# Mutations at the interface of a HypA minibinder

The starting design was a 74-residue minibinder with two helices, a long loop and a short strand. Its target was the hydrogenase maturation factor HypA from Candidatus Woesearchaeota.

Target sequence: MHETAIANIVLNDLRKHKNVKAASIEVGELAEVTAAELEEALNALSKIKFEVSEKKAKVRCKCGYEGRPEILERGHHFSVFVCKECGEVPEIVEGNGIRIKDIEIKDYMRKVDVKNE

Starting binder sequence: QRREIMERVYEEYRDEFEEARRELERKAANRPYPEGGGYGYPYNFEYENESYKYLQKFLNRIVVREIREAEARQ

Structure prediction before any mutation:
């Protein structure tokens, strides 16, 4: 399952920080997985509190159009999209990636409290 | 019908999709640990996959053509 593989990439990256308790994640609408798929996979693999949101894509077409694409179909492995004005396949400006926007690390704790628990 | 066309094209280019995923895995694994990091350090990491981006664009042209041809025959 490719969403599980991507979720593990995110989690491995988050493990570079100690004591992450929450993370905000932004998934482009043209990314390899949907926000819902990624959120489900992350929650199945971790107790970290995730806020997963979708970012609208932006494309640029040779015809002069710049804006959101028309998404013809969202498949299991990729999406199919065209320029809303001329129907050609445009260049992707943004919205094809996944971003960890922010993380929340466990609040500052005295060393004694952490060690005694 | 659209999804059937997409799944067939995916299977034809499966190896390329797997390589694109491995590229993402390598980039994530090779991301340097922040040397000055600590609690409260702003965290901003993006997963961008150039191989996936090019593959998606390439396959889009094939799939869009096939979808339009199939729907025009109705």
């Amino acid at each position: 399952m490719h969403e599980t593989a991507i979720a593990n990439i995110v989690l491995n990256d988050l493990r570079k920080h100690k004591n992450v308790k929450a993370a905000s994640i932004e998934v482009g609408e043209l990314a390899e997985v949907t926000a819902a798929e990624l959120e489900e996979a992350l929650n199945a693999l971790s107790k970290i509190k995730f806020e997963v949101s979708e970012k609208k894509a932006k494309v640029r077409c040779k015809c002069g159009y710049e804006g959101r694409p028309e998404i013809l179909e969202r498949g299991h492995h990729f999406s199919v999209f065209v320029c809303k004005e001329c129907g050609e396949v445009p260049e992707i400006v943004e919205g094809n990636g996944i971003r960890i926007k922010d993380i929340e690390i466990k609040d500052y704790m005295r060393k004694v409290d952490v060690k005694n628990e | 019908q659209r999804r059937e066309i997409m799944e067939r094209v995916y299977e034809e280019y499966r190896d390329e999709f797997e390589e694109a995923r491995r590229e993402l895995e390598r980039k994530a694994a090779n991301r340097p640990y922040p040397e000055g990091g600590g609690y409260g350090y702003p965290y901003n990491f993006e997963y961008e996959n150039e191989s996936y981006k090019y593959l998606q664009k390439f396959l889009n042209r094939i799939v869009v053509r096939e979808i339009r041809e199939a729907e025009a025959r109705q």

All structures and effects on binding came from computational prediction, and none was measured.

The binder's helices flanked the target segment from L72 to V82, with binder M6, F17 and V63 against target F78. The binder's strand paired with the target's backbone at I98 and I100, while its loop lay near target D13, K16 and H17. Each mutant was made from, and compared with, the best design so far, called the baseline.

## Helix 1 and the target's histidine loop

The first mutant changed E to K at position 7, where the glutamate had only grazed target H76 and H77. The predicted effect on binding was neutral. K7 found no lasting partner, suggesting that charge mattered little at this peripheral site.

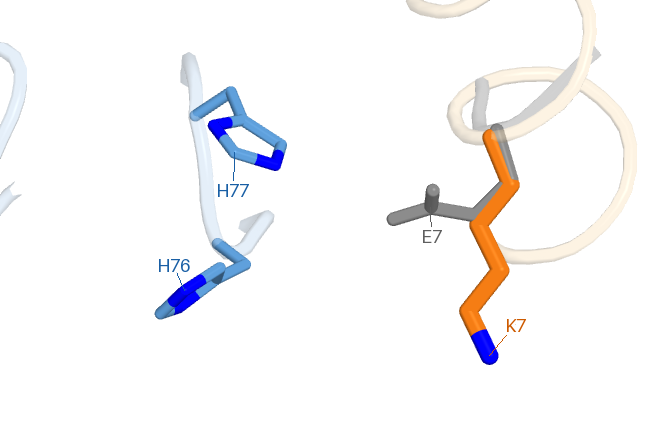
E to K at binder position 7 near target H76 and H77, with the old side chain in gray, the new one in orange and target residues in blue. Here and below, any dashes link polar atoms that lie close in one sampled model; a bond that most other predictions lack is treated as absent in the text.

The next mutant combined R to K at position 3 with R to M at position 68. R3 had formed a salt bridge with target E73 and a hydrogen bond to the R74 backbone, while R68 had bonded to the target's G87 backbone. Carrying both mutations, the binder was predicted to attach about as firmly as the baseline. K3 kept the salt bridge, and M68 brushed target L72. Both backbone bonds disappeared, so neither seemed essential.

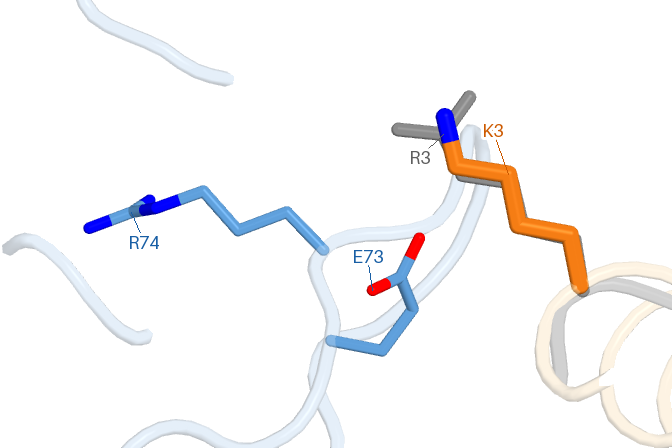
R to K at binder position 3, with target E73 and R74.

Y to R at position 10 replaced a ring that had rested against target H77. Once this was made, the modelled grip was about as tight as before. R10 lay against target H76 and H77, its long side chain probably standing in for the ring.

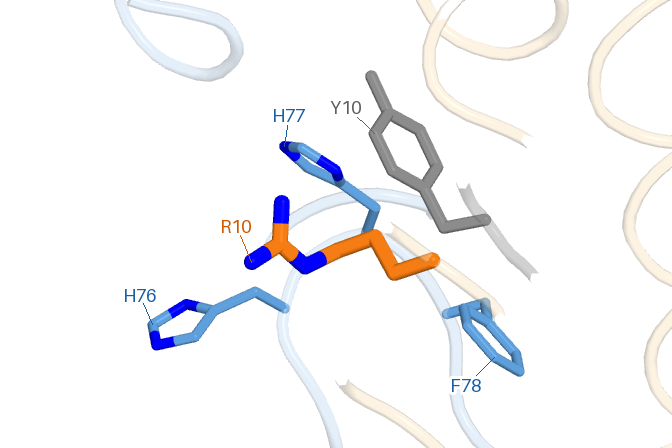
Y to R at binder position 10, with target H76, H77 and F78.

## Both helices and the adjoining loop

R to D at position 21 was paired with N to K at position 60. R21 had scarcely reached target A5, whereas N60 had hydrogen-bonded to the backbone of target S79 and F81 and touched V80, F81 and V89. The predicted effect was unfavorable, and the pair was dropped. The binder moved on the target, D21 bonded to target H2, and K60 retained only contact with F81. A long, charged lysine may have fitted poorly where a compact amide had bonded to the backbone, although neither mutation was tested alone.

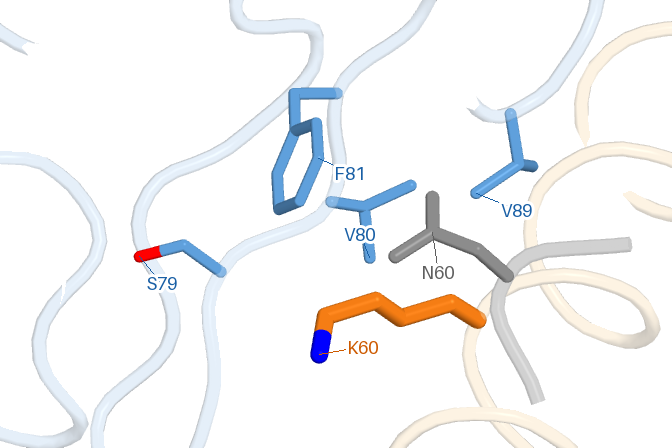
N to K at binder position 60, with target S79, V80, F81 and V89.

Another mutant changed R to D at position 3 and N to W at position 60, the residues bonded to target E73 and R74 and to target S79 and F81, respectively. With these mutations, the binder was predicted to attach far less firmly, and the baseline stood. The binder again sat differently. D3 lost the salt bridge, and W60 lay against target F78, V80, F81 and V89 without the backbone bonds. Repulsion between D3 and target E73, the bulk of tryptophan, or both could have been responsible.

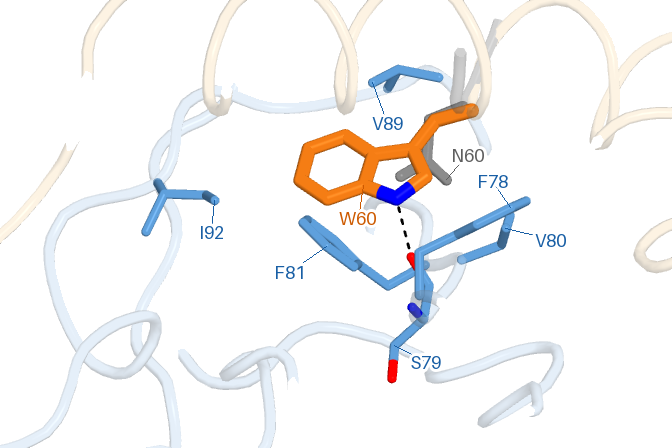
N to W at binder position 60, with target F78, S79, V80, F81, V89 and I92.

R to S at position 2 came with R to Q at position 31. R2 had bonded to the target's L72 backbone and touched E73. R31 had formed a salt bridge with target D13 and a backbone hydrogen bond with K16, whose positive charge lay close to its own. The computed grip remained about the same. S2 hydrogen-bonded to target E73, while Q31 only skimmed target I9. Losing an attraction and a repulsion together may have evened out.

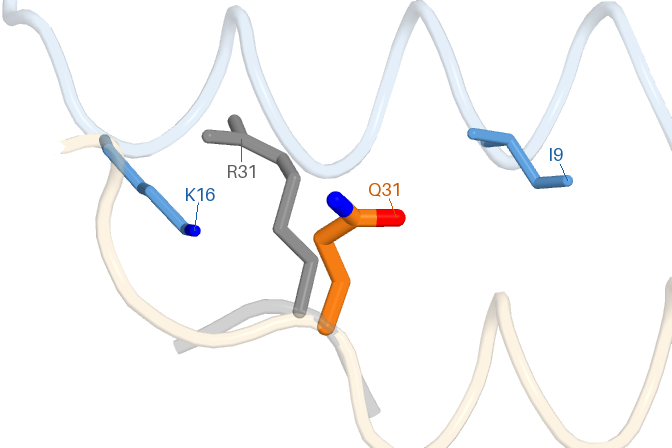
R to Q at binder position 31, with target I9 and K16 and the old binder overlaid on the new pose.

R to N at position 3 removed the salt bridge partner of target E73, and R to M at position 61 replaced a residue lying against target V89. Together they had no clear effect on predicted binding. N3 hydrogen-bonded to E73, and M61 preserved the V89 contact. A neutral hydrogen-bond donor apparently sufficed at position 3, and a nonpolar chain at position 61.

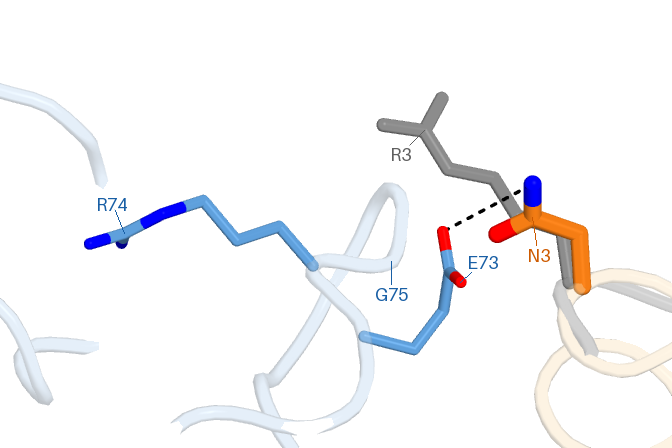
R to N at binder position 3, with target E73, R74 and G75.

## The long loop

Y to Q at position 33 exchanged a residue that had leaned on target K16 and bonded to its backbone. Carrying glutamine, the binder was expected to attach with similar firmness. Q33 reproduced both interactions, which suggested that the ring was unnecessary.

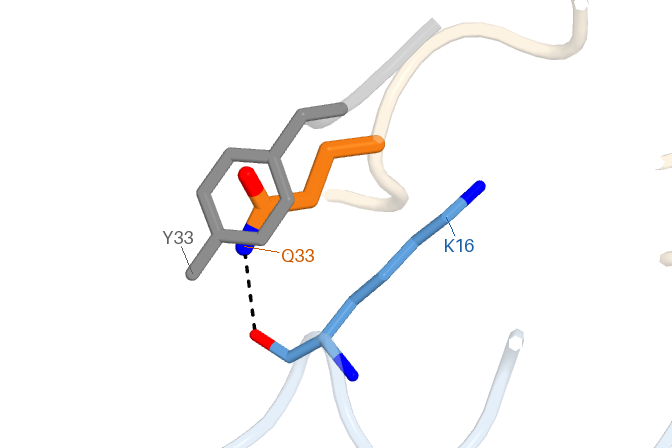
Y to Q at binder position 33, with target K16.

Y to K at position 39 took away a ring that had touched target I105. Once it was made, the binder was predicted to hold on about as tightly as the baseline. K39 had no persistent partner, so the original contact had probably contributed little.

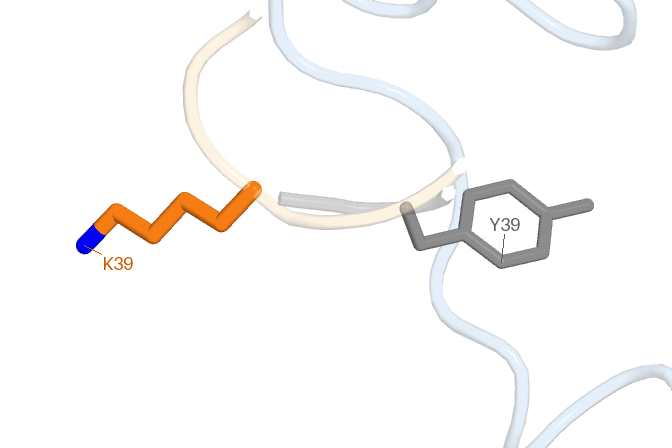
Y to K at binder position 39, with the old binder overlaid on the new pose and no target residue near enough to draw.

## Helix 2 and the middle of helix 1

K to Q at position 57 replaced a lysine that had formed a salt bridge with target E91. The predicted effect was favorable, and this mutant became the baseline. Q57 hydrogen-bonded to the backbone of target I92 and lay against that residue, as binder Q56 now also did. Binder N60 gave up its bond to target S79 and its contact with V80. An amide fastened to the backbone may have seated the helix better than a flexible, probably exposed salt bridge.

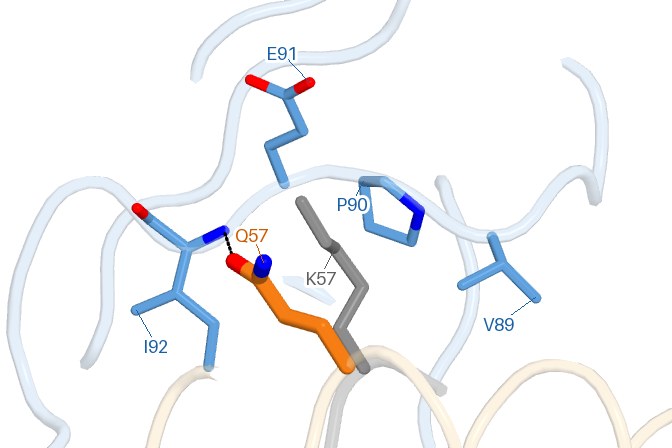
K to Q at binder position 57, with target V89, P90, E91 and I92.

On this baseline, F to N at position 17 removed a ring that had met target F78. The mutant was predicted to attach about equally firmly. N17 made no lasting contact, but binder Y10 now reached target F78 and may have compensated.

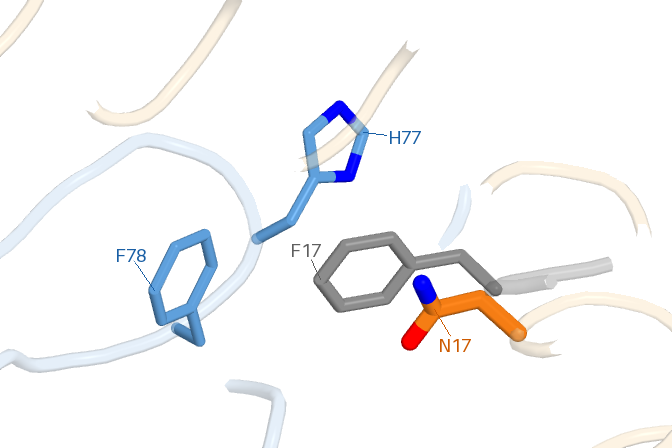
F to N at binder position 17, with target H77 and F78.

Y to L at position 52 replaced a tyrosine that had rested on target A31 and E32 and bonded to the H77 backbone. After this mutation, the modelled grip was essentially unchanged. L52 made only glancing contact with target E32. Other contacts rearranged, with binder Q56 bonding to target N96 and binder L59 meeting target F78, which perhaps offset the loss.

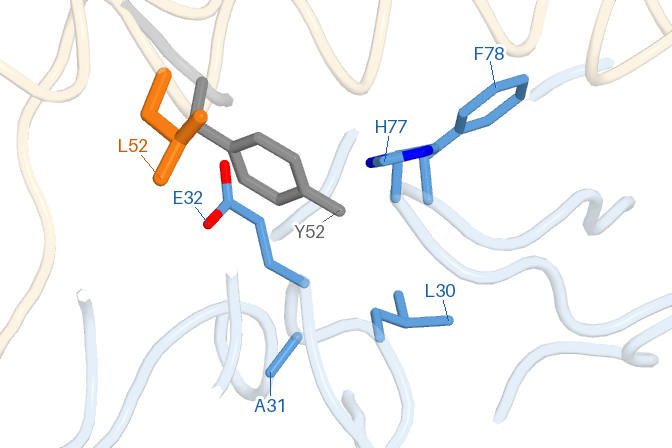
Y to L at binder position 52, with target L30, A31, E32, H77 and F78.

## The strand, the loop and the start of helix 1

E to G at position 46 removed a side chain that had lain along target R99. The predicted effect was neutral. G46 was only loosely in touch with target I98 and R99, but the neighboring backbone bonds survived and probably held the strand in place.

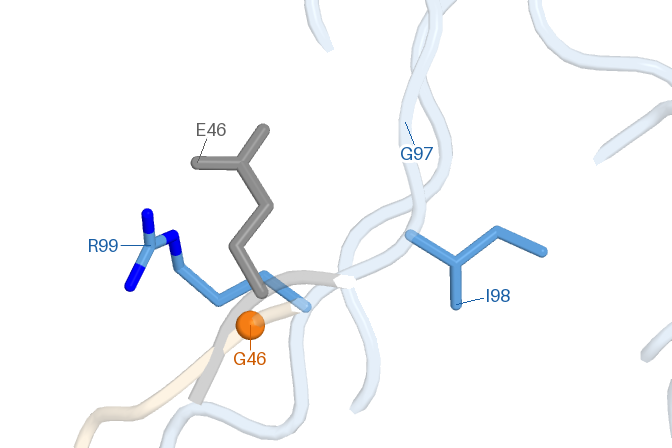
E to G at binder position 46, with target G97, I98 and R99.

Y to L at position 33 changed a tyrosine that, in this baseline, touched and hydrogen-bonded to target H17. With leucine there, the binder was expected to attach about as firmly. L33 lay against target K16 and H17 without a hydrogen bond. Taken with the glutamine mutant, this suggested that the site needed neither a ring nor a polar group.

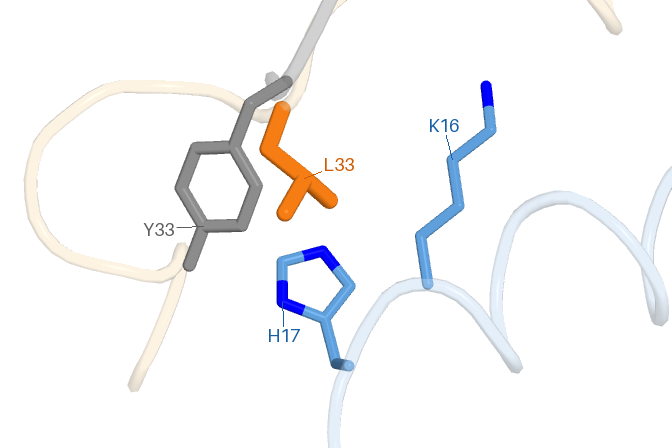
Y to L at binder position 33, with target K16 and H17.

M to L at position 6 was combined with F to Y at position 45. M6 had touched target E73, G75, F78, S79 and V80, and F45 had paired through its backbone with target I100. Once both were made, the binder was predicted to grip more tightly, and this mutant became the baseline. L6 kept to target E73, F78 and V80, and Y45 retained the backbone pairing. Binder V9 also reached target F78, and binder K53 met target N96. The less flexible leucine may have fitted this largely nonpolar patch more snugly, but the gain could not be assigned to either mutation.

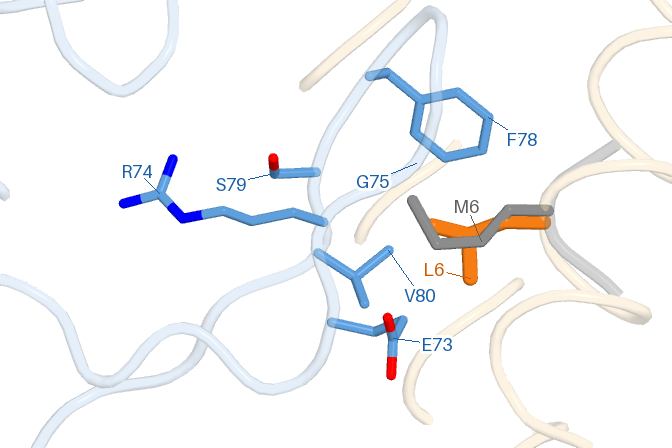
M to L at binder position 6, with target E73, R74, G75, F78, S79 and V80.

G to E at position 37 altered a loop residue with no regular target contact. No effect on binding was predicted, and the baseline was kept. E37 also stayed clear of the target, which probably explained the tolerance.

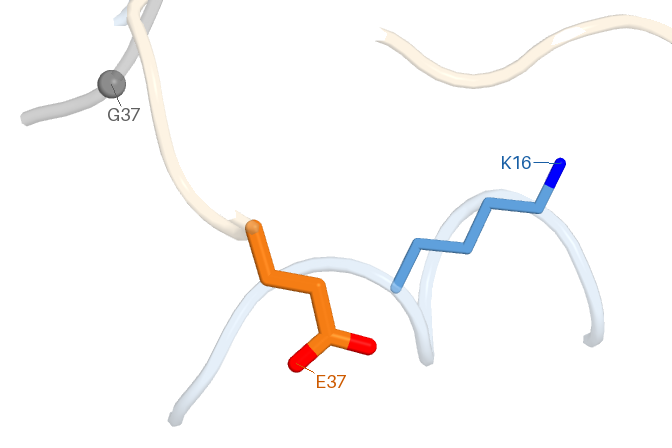
G to E at binder position 37, with target K16 and the old binder overlaid on the new pose.

## The complete interface

The best design carried M to L at position 6, F to Y at position 45 and K to Q at position 57. It was predicted to bind better than the starting design, and its interface was modelled with confidence.

Final binder sequence: QRREILERVYEEYRDEFEEARRELERKAANRPYPEGGGYGYPYNYEYENESYKYLQQFLNRIVVREIREAEARQ

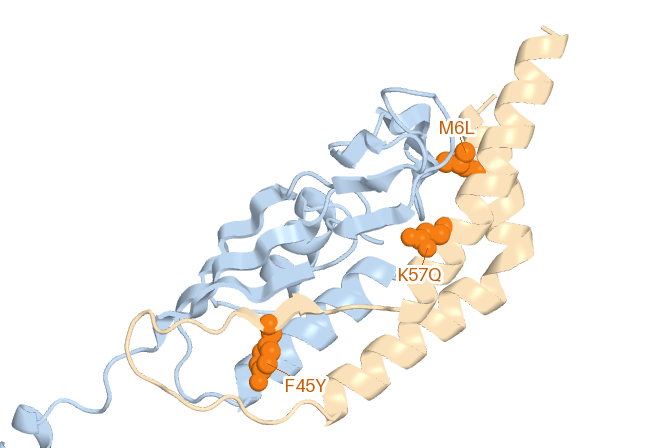
The final complex, with the target in pale blue, the binder in pale orange and side chains that differ from the start as orange spheres.

The predictions favored nonpolar side chains around target F78 and V80, supplied by binder L6, V9, F17 and V63, although F17 could be spared. On helix 2, they favored neutral amides that bonded to the target's backbone, with binder Q57 at target I92 and binder N60 at target F81. The binder's strand remained paired with target I98 and I100 through Y47 and Y45, and the Y47 ring lay against target I9 and V10. V9, Y47 and V63 were never mutated, so their roles were inferred from contacts alone.

Binder position 3 accepted a positive or neutral hydrogen-bond donor facing target E73, and the loop tolerated varied side chains at positions 31, 33, 37 and 39. The predictions argued against lysine or tryptophan at position 60 and aspartate at position 3 or 21, with the caveat that these were tested only in pairs.